Antibody Fv replacements against a stress-response A/B barrel domain-containing protein

The target was a stress-response A/B barrel domain-containing protein: MIRHCVFMRFRDDVPSLDRQSIYRDLQTLCAKLPGALTITSGANVSPEEGMDKGFSEGFILDFADAAARDAYLVHPEHQEIAGRIVASTAGGTDGVFVFDMEV

The starting Fv, numbered sequentially along each chain, was: VH: QVQLQQSGPRLVRPSQTLSLTCAISGDSISKYYAIWSWIRQSPSRGLEWLGRTLWDDGWDNKYAVSVESRITVNPDTSRNQFTLQLNSVTPEDTALYYCARRVYIPSDETIKFYWGQGTLVTVSS VL: QSALTQPASVSGSPGQSITISCTGTSSDVGVFYAVHWYQQHPDKAPKVLLYEVSKRPSGVSSRFSGSKSGNTASLTISGLQAEDQADYHCQSLTKSGRLVFGGGTKLTVL

Structure prediction before any mutation:
């Protein structure tokens, strides 16, 4: 199983509705993909102040295997959502943190 | 052309409420991706962000911790303006007050910055 | 008390390069978020020089550049000119989304 973790430094001008629409559209996409098992989104609630390095919210998506994760990454709907994420961060791709682990 | 025009009193007595207005021309105060701030400057404190409002399907306000018990920022869409209200002022609130706009422009992928002309407010008896 | 630390003053000669630092003073406040830099001449409102660490608005000279490393952002002015003599302010935000300014840096061109 691949745990795909994605966290963002959103610009402070990005309304909550835009952020919610990104997470909603990811959830909708994952429901269409048989190898996408679960998605969870939220903000950092850790008491360890400053340890998030500004990556204060995002999502975790579990895939059955690497092939399922790869199919998601090249999916046209994911490409559209990823573009919206990058356009909404401070510094574009510098405002996106991605970490995949095998679990 | 977006312009920010400030108005309000230049002298306020201690314990009173300081009220300043920032009138917007050339765009709506409800502009998506726009942040509307009040900032002040004094020799002892430098630049000090006081608070801001933004449109997020309703007005979302944030204030500096140092003043959050005394400050209100009030957007007024019908007059296309936003106001600063700072209660219970002391001589330490004497400063040059600015309103400011910061907006992300999606078509250009840029951020634009706008400042009012500044209003010097003296708090003394 | 500023949540962002800047040197109170820096100086340089015409043609030299100088760097002004902006460092977060706590784990809650840092240059990990977007950092903006403002130039302020006497008796004038601040004017943005750089936004989001290193982006220059239209009309700002390429002599102004920005970077960050860890919890410190840096503004570098190359080819120093007399007109660069001004106050320089950094701005960032807290974890809770509140904006903060640095204490400001007076640049003197000798």
């Amino acid at each position: 199983m691949i745990r795909h973790c994605v966290f963002m430094r959103f610009r402070d001008d990005v309304p909550s509705l835009d952020r919610q629409s990104i997470y909603r559209d990811l959830q909708t996409l994952c429901a269409k993909l048989p190898g996408a098992l679960t998605i969870t989104s939220g903000a950092n609630v850790s008491p360890e102040e400053g340890m998030d390095k500004g990556f204060s919210e995002g999502f975790i998506l579990d895939f059955a295997d690497a092939a399922a994760r790869d199919a998601y990454l090249v999916h046209p709907e994911h490409q559209e959502i990823a573009g919206r994420i990058v356009a909404s961060t401070a510094g574009g791709t510098d405002g996106v943190f991605v970490f995949d682990m095998e679990v | 052309q977006v312009q920010l025009q400030q108005s309000g009193p230049r002298l306020v007595r201690p314990s009173q409420t300081l009220s300043l207005t920032c009138a917007i021309s050339g765009d709506s105060i409800s502009k998506y991706y726009a942040i509307w701030s009040w900032i002040r400057q004094s020799p002892s404190r430098g630049l000090e962000w006081l608070g801001r409002t933004l449109w997020d399907d309703g007005w979302d306000n944030k204030y500096a911790v140092s003043v959050e018990s005394r400050i209100t920022v009030n957007p007024d869409t019908s007059r296309n303006q936003f106001t600063l209200q700072l209660n219970s002022v002391t001589p330490e609130d004497t400063a040059l007050y600015y309103c400011a706009r910061r907006v992300y422009i999606p078509s250009d992928e840029t951020i634009k910055f706008y400042w009012g002309q500044g209003t010097l407010v003296t708090v003394s008896s | 008390q500023s949540a962002l630390t800047q040197p109170a003053s820096v100086s340089g000669s015409p043609g030299q390069s100088i760097t002004i630092s902006c460092t977060g003073t706590s784990s809650d406040v840092g240059v990990f978020y977007a950092v903006h830099w403002y130039q302020q001449h006497p008796d004038k409102a601040p004017k943005v020089l750089l936004y989001e660490v290193s982006k220059r608005p239209s009309g700002v000279s390429s002599r102004f550049s920005g970077s960050k490393s860890g919890n410190t952002a840096s503004l570098t002015i190359s080819g120093l000119q007399a007109e660069d003599q001004a106050d320089y302010h950094c701005q960032s935000l807290t974890k809770s989304g509140r904006l903060v300014f640095g204490g400001g840096t007076k640049l003197t061109v000798l």

All structures and effects described here were computed, and none was confirmed by experiment.

The first mutant carried heavy Asp56→Phe in CDR-H2. In the starting design, which served as the initial reference, this aspartate lay against target Pro15 and Ser16 and hydrogen-bonded to both the backbone and side chain of the serine. The replacement was predicted to diminish binding greatly. No reliable complex emerged, plausibly because a bulky phenyl ring cannot accept the hydrogen bonds that the carboxylate did.

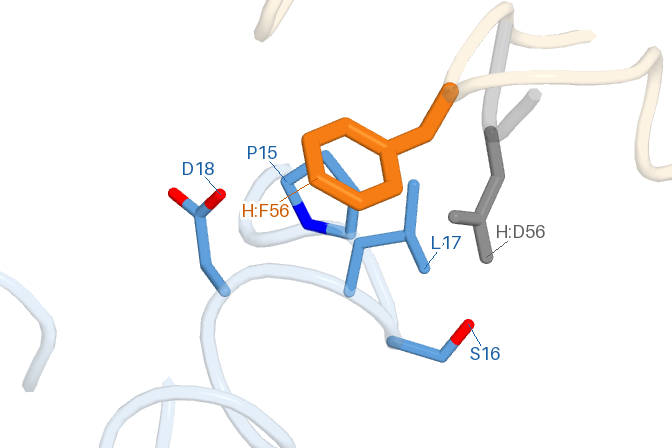
Heavy Asp56→Phe on the reference pose, with the old side chain gray, the new one orange and target Pro15, Ser16, Leu17 and Asp18 blue. These views use one predicted model apiece and draw its polar contacts as dashes; some don't hold up in repeat predictions, and the text doesn't count them.

Light Phe32→Trp enlarged a CDR-L1 residue that rested on target Lys53 and made a backbone hydrogen bond to target Arg9. Predicted binding was sharply diminished, and the Fv could not be placed with confidence. Since tryptophan retains the same backbone groups, the larger ring may simply have fitted poorly.

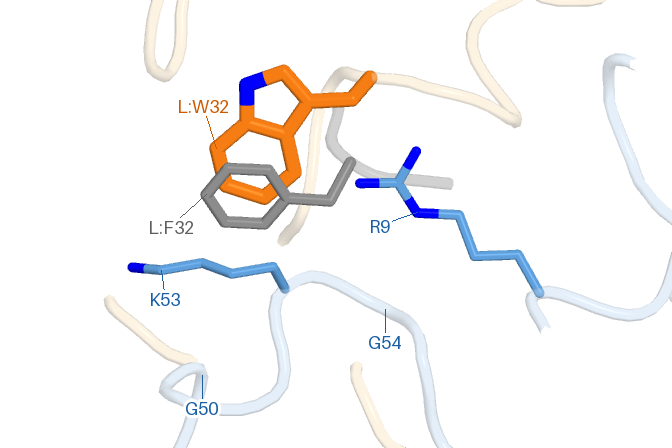
Light Phe32→Trp on the reference pose, beside target Arg9, Gly50, Lys53 and Gly54.

Heavy Tyr33→Asp replaced a CDR-H1 ring that covered target Asp13, Val14, Pro15 and Asp18 and hydrogen-bonded to the last of these. The change was predicted to diminish binding severely and left the pose uncertain. It probably both removed a broad packing surface and brought a negative charge near two target carboxylates.

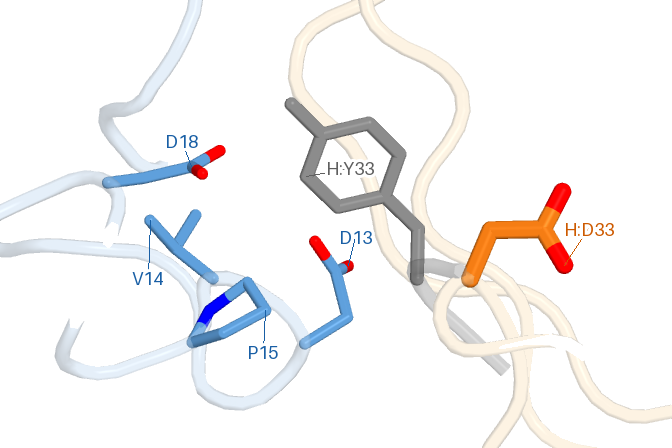
Heavy Tyr33→Asp on the reference pose, with target Asp13, Val14, Pro15 and Asp18.

Light Glu52→Lys was paired with light Lys95→Asn. The glutamate had contacted target Ala90 and hydrogen-bonded to the backbone of target Gly91, while the lysine had formed a salt bridge with target Glu49. Together they greatly diminished predicted binding, and no dependable pose was found. Loss of either polar interaction could have been responsible.

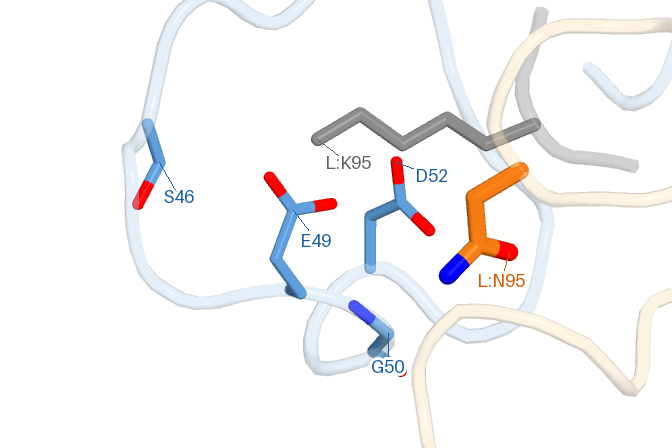
Light Lys95→Asn on the reference pose, near target Ser46, Glu49, Gly50 and Asp52.

Light Leu93→Arg changed a CDR-L3 residue that sat against target Asp12. This replacement was predicted to boost binding, and the mutant became the reference. The arginine formed a salt bridge with Asp12, while heavy Arg102 lost its own bridge to that residue and heavy Ile35 lost contact with it. A cation at light position 93 apparently suited the carboxylate better than a hydrocarbon did.

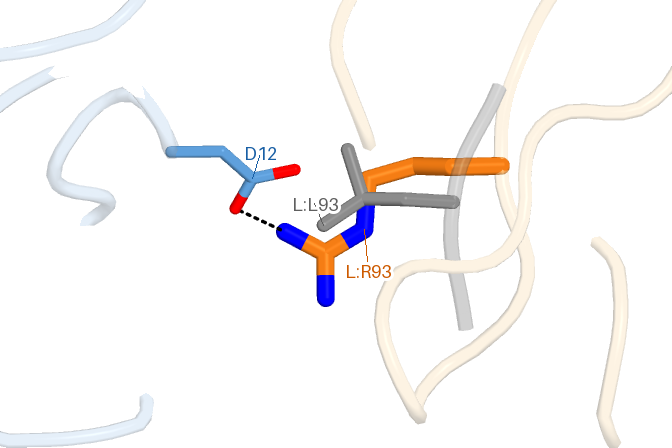
Light Leu93→Arg beside target Asp12.

The next mutant combined heavy Tyr33→His with light Ser27→Ala, Phe32→Ala and Arg93→Leu. In the reference, the tyrosine spanned target Asp13 to Pro15 and bonded to Asp18, the serine grazed target Gly50, the phenylalanine met target Arg9 and Lys53, and the arginine paired with target Asp12. Binding was predicted to diminish. The histidine only brushed the tyrosine's former partners, neither alanine held a steady contact, and the leucine touched Asp12 without a salt bridge. Heavy Tyr32 regained a hydrogen bond to target Asp18, which seemingly did not offset these combined losses.

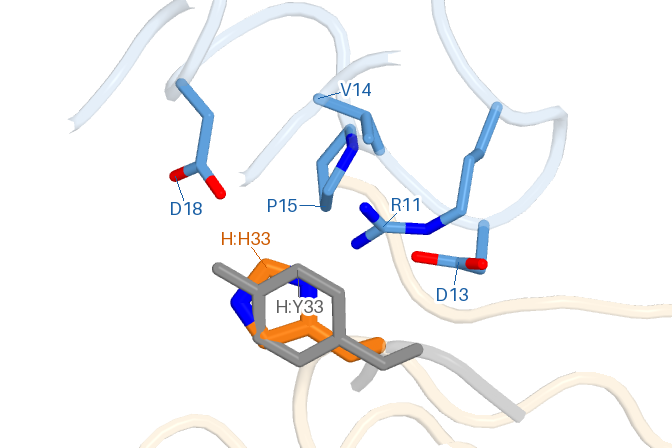
Heavy Tyr33→His with target Arg11, Asp13, Val14, Pro15 and Asp18.

Heavy Tyr33→Ala and Asp57→Ile were made alongside light Phe32→Glu and Glu52→Gln. The two aromatic residues held the contacts just described, the aspartate lightly touched target Leu17, and the glutamate engaged target Ala90 and Gly91. The set was predicted to diminish binding markedly and yielded no credible complex. Removing two interface rings was a likely cause, although no replacement was isolated.

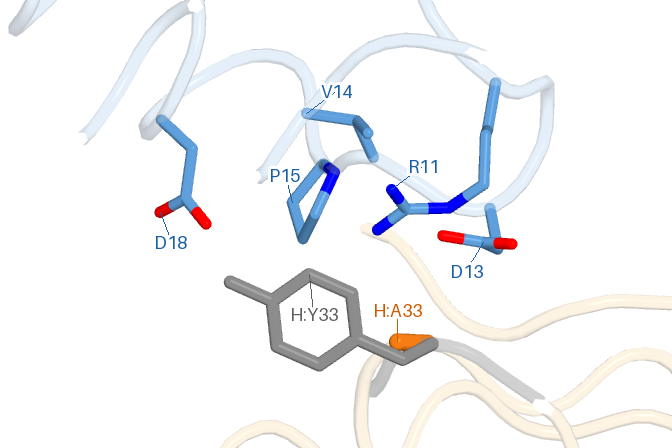
Heavy Tyr33→Ala on the reference pose, with target Arg11, Asp13, Val14, Pro15 and Asp18.

Heavy Asp56→Ser and light Arg93→Tyr altered the hydrogen-bond partner of target Ser16 and the salt-bridge partner of target Asp12, respectively. Computed binding was much diminished, with the pose unresolved. Serine may have been too short to reproduce the aspartate's bonds, and tyrosine offered no positive charge.

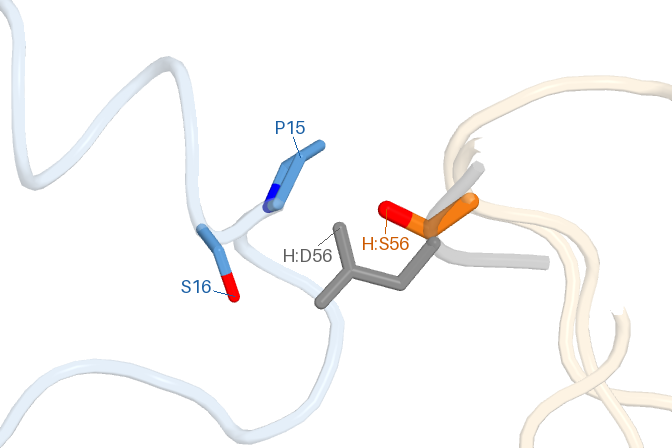
Heavy Asp56→Ser on the reference pose, beside target Pro15 and Ser16.

In CDR-H3, heavy Tyr104→Asn shortened a residue that leaned on target Arg11 and hydrogen-bonded to the backbone of target Ala87. This alone was predicted to diminish binding greatly, and no trustworthy placement remained. Although asparagine can form hydrogen bonds, it presumably lacked the reach and flat surface needed to lie along the arginine.

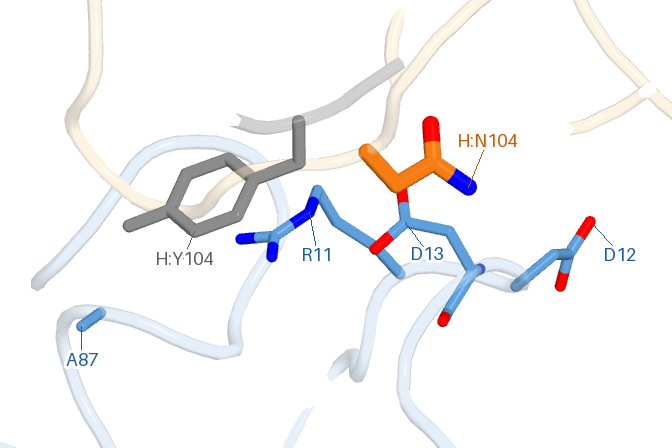
Heavy Tyr104→Asn on the reference pose, with target Arg11, Asp12, Asp13 and Ala87.

Heavy Ala34→Arg was combined with light Ala34→Ile. The heavy-chain alanine had no stable target contact, and the light-chain one only just reached target Ala90. The pair boosted predicted binding and was carried into the new reference. The isoleucine now packed against Ala90, the arginine skimmed target Asp13, and light Lys95 gained contact with target Gly50. Better filling beside Ala90, added positive charge near an acidic loop, or both may have helped.

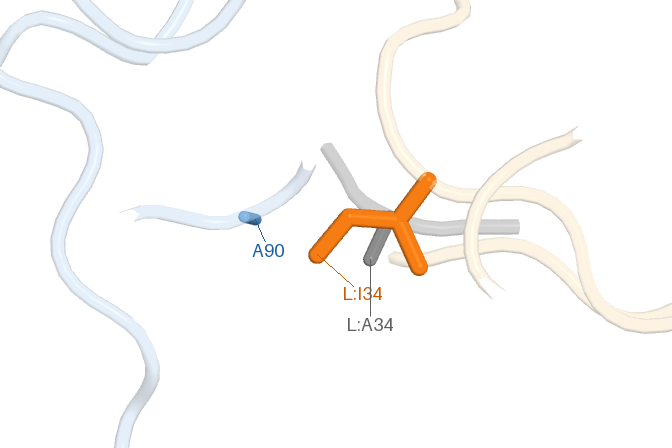
Light Ala34→Ile beside target Ala90.

Heavy Ile35→Leu, Glu109→Gly and Ile111→Tyr were then joined by light Arg93→Leu. Heavy Ile35 had rested on target Asp13, heavy Glu109 and Ile111 had grazed target Ala87 and Arg11, respectively, and the arginine had bridged to target Asp12. Binding was predicted to diminish substantially. Both leucines touched Asp12, the tyrosine lay against Arg11, and the glycine made no lasting contact. Heavy Arg102 and light Lys95 gained salt bridges to target Asp12 and Asp52, respectively. However, Asp12 lost a bridge from heavy Arg52 and contact with heavy Leu54, and heavy Tyr104 lost its bond to Ala87. Removal of light Arg93 probably contributed, given the earlier single replacement there.

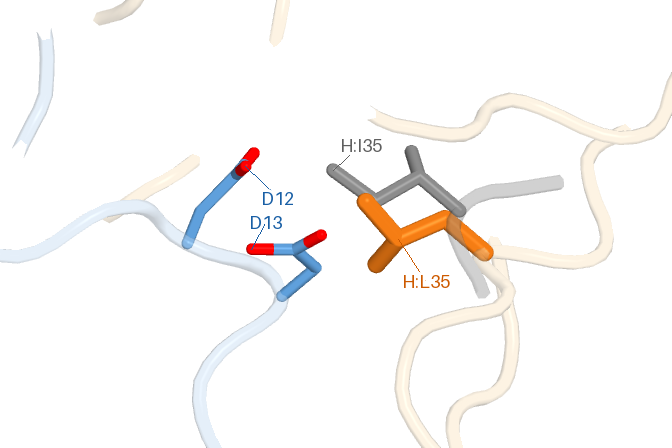
Heavy Ile35→Leu with target Asp12 and Asp13.

Another mutant carried heavy Lys31→Thr, Tyr32→Arg and Ile111→Glu with light Gly30→Val. The tyrosine had lain on target Pro15 and the isoleucine had brushed target Arg11, whereas the other two had no persistent contact. These replacements strongly diminished modelled binding. Without a reliable pose the cause remained unclear, though loss of ring packing on the proline was one candidate.

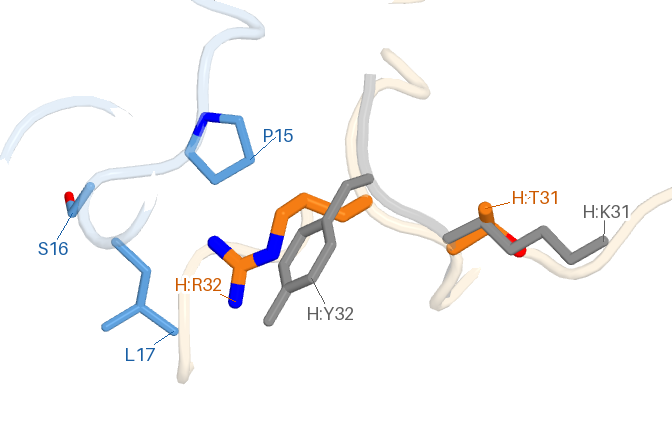
Heavy Tyr32→Arg and Lys31→Thr on the reference pose, near target Pro15, Ser16 and Leu17.

Heavy Leu54→Glu, Asp56→Gly and Tyr104→Glu were introduced with light Val31→Thr. The leucine had contacted target Asp12, the aspartate target Pro15 and Ser16, and the tyrosine target Arg11 and Ala87; the valine had no regular partner. The combination was predicted to diminish binding severely, and the complex was poorly defined. It removed two side chains that earlier single replacements had suggested were important, and the glutamate at heavy position 54 may also have repelled Asp12.

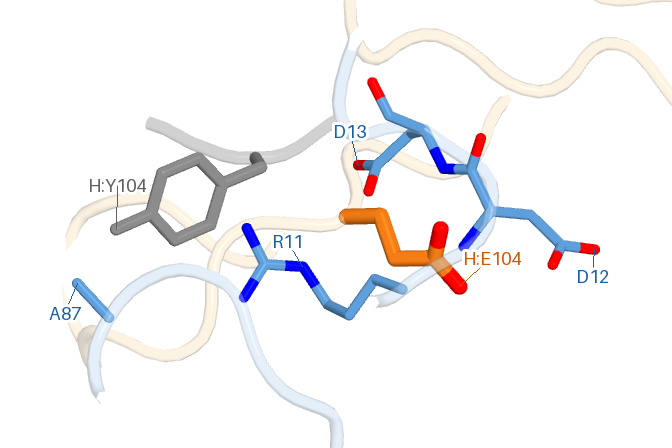
Heavy Tyr104→Glu on the reference pose, with target Arg11, Asp12, Asp13 and Ala87.

Heavy Tyr33→His was next paired with heavy Leu54→Arg, replacing the ring that engaged target Asp13 to Pro15 and Asp18, and the leucine against target Asp12. Predicted binding was greatly diminished. The histidine hydrogen-bonded to Asp13 and touched Pro15 but gave up Val14 and Asp18. The arginine bonded to the Asp12 backbone while approaching the like charge of target Arg19, and heavy Arg52 lost its bridge to Asp12. Repulsion and lost contacts may have outweighed the new hydrogen bonds.

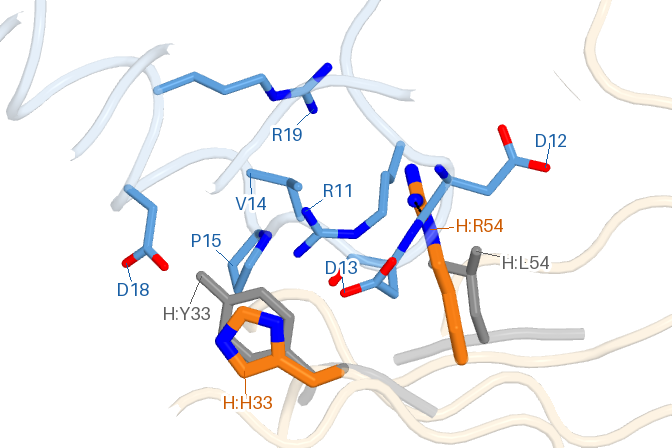
Heavy Tyr33→His and Leu54→Arg with target Arg11 to Pro15, Asp18 and Arg19.

Heavy Tyr104→Trp and Glu109→Gln were combined with light Ser96→Gly and Gly97→Lys. The tyrosine had engaged target Arg11 and the Ala87 backbone, the glutamate and glycine had grazed target Ala87 and Asp12, respectively, and the serine had no steady partner. The mutant was predicted to boost binding and became the reference. Tryptophan packed against both Arg11 and Ala87 without the former hydrogen bond, and lysine lay against Asp12, while contacts at the other two positions were unchanged. Heavy Arg52 and Leu54 lost their interactions with Asp12, as did light Lys95 with target Gly50. The broader ring and the extra cation were plausible contributors, but their effects could not be separated.

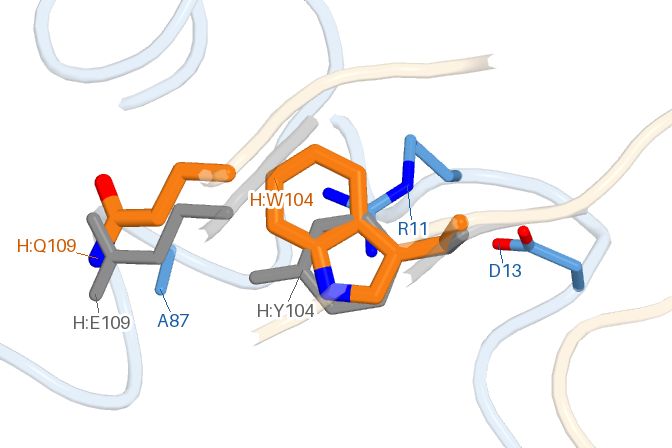
Heavy Tyr104→Trp and Glu109→Gln with target Arg11, Asp13 and Ala87.

This last reference was the best design overall. It retained heavy Ala34→Arg, Tyr104→Trp and Glu109→Gln and light Ala34→Ile, Leu93→Arg, Ser96→Gly and Gly97→Lys, which together were predicted to boost binding greatly over the start, with a confidently modelled interface.

Its sequence was: VH: QVQLQQSGPRLVRPSQTLSLTCAISGDSISKYYRIWSWIRQSPSRGLEWLGRTLWDDGWDNKYAVSVESRITVNPDTSRNQFTLQLNSVTPEDTALYYCARRVWIPSDQTIKFYWGQGTLVTVSS VL: QSALTQPASVSGSPGQSITISCTGTSSDVGVFYIVHWYQQHPDKAPKVLLYEVSKRPSGVSSRFSGSKSGNTASLTISGLQAEDQADYHCQSRTKGKRLVFGGGTKLTVL

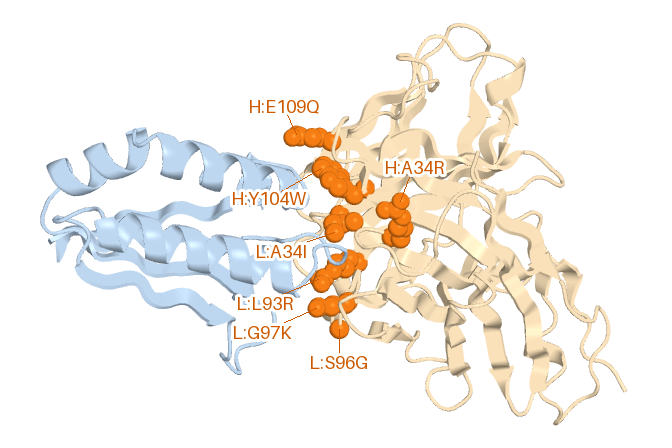
The whole final complex, with the target pale blue, the Fv pale orange and side chains differing from the start as orange spheres.

Overall, the predictions favored aromatic packing and matched polar groups around the target segment from Arg11 to Asp18. On the heavy chain, this meant tyrosines at positions 32 and 33 over target Pro15, with the latter bonding to target Asp18, an aspartate at 56 to accept hydrogen bonds from target Ser16, and a large aromatic at 104 against target Arg11 and Ala87. On the light chain, arginine at 93 opposite target Asp12 was the only gain isolated by a single replacement. The favored design also placed light Lys97 beside that aspartate, light Lys95 opposite target Glu49, light Ile34 and Glu52 at target Ala90, light Val31 on target Lys53, and light Tyr33 across target Arg9, Gly54 and Ala90. The predictions disfavored exchanging the interface rings for small polar residues, replacing heavy Asp56, and enlarging light Phe32 to tryptophan. Either charge at heavy position 54 also appeared unfavorable, although that evidence came only from combined replacements.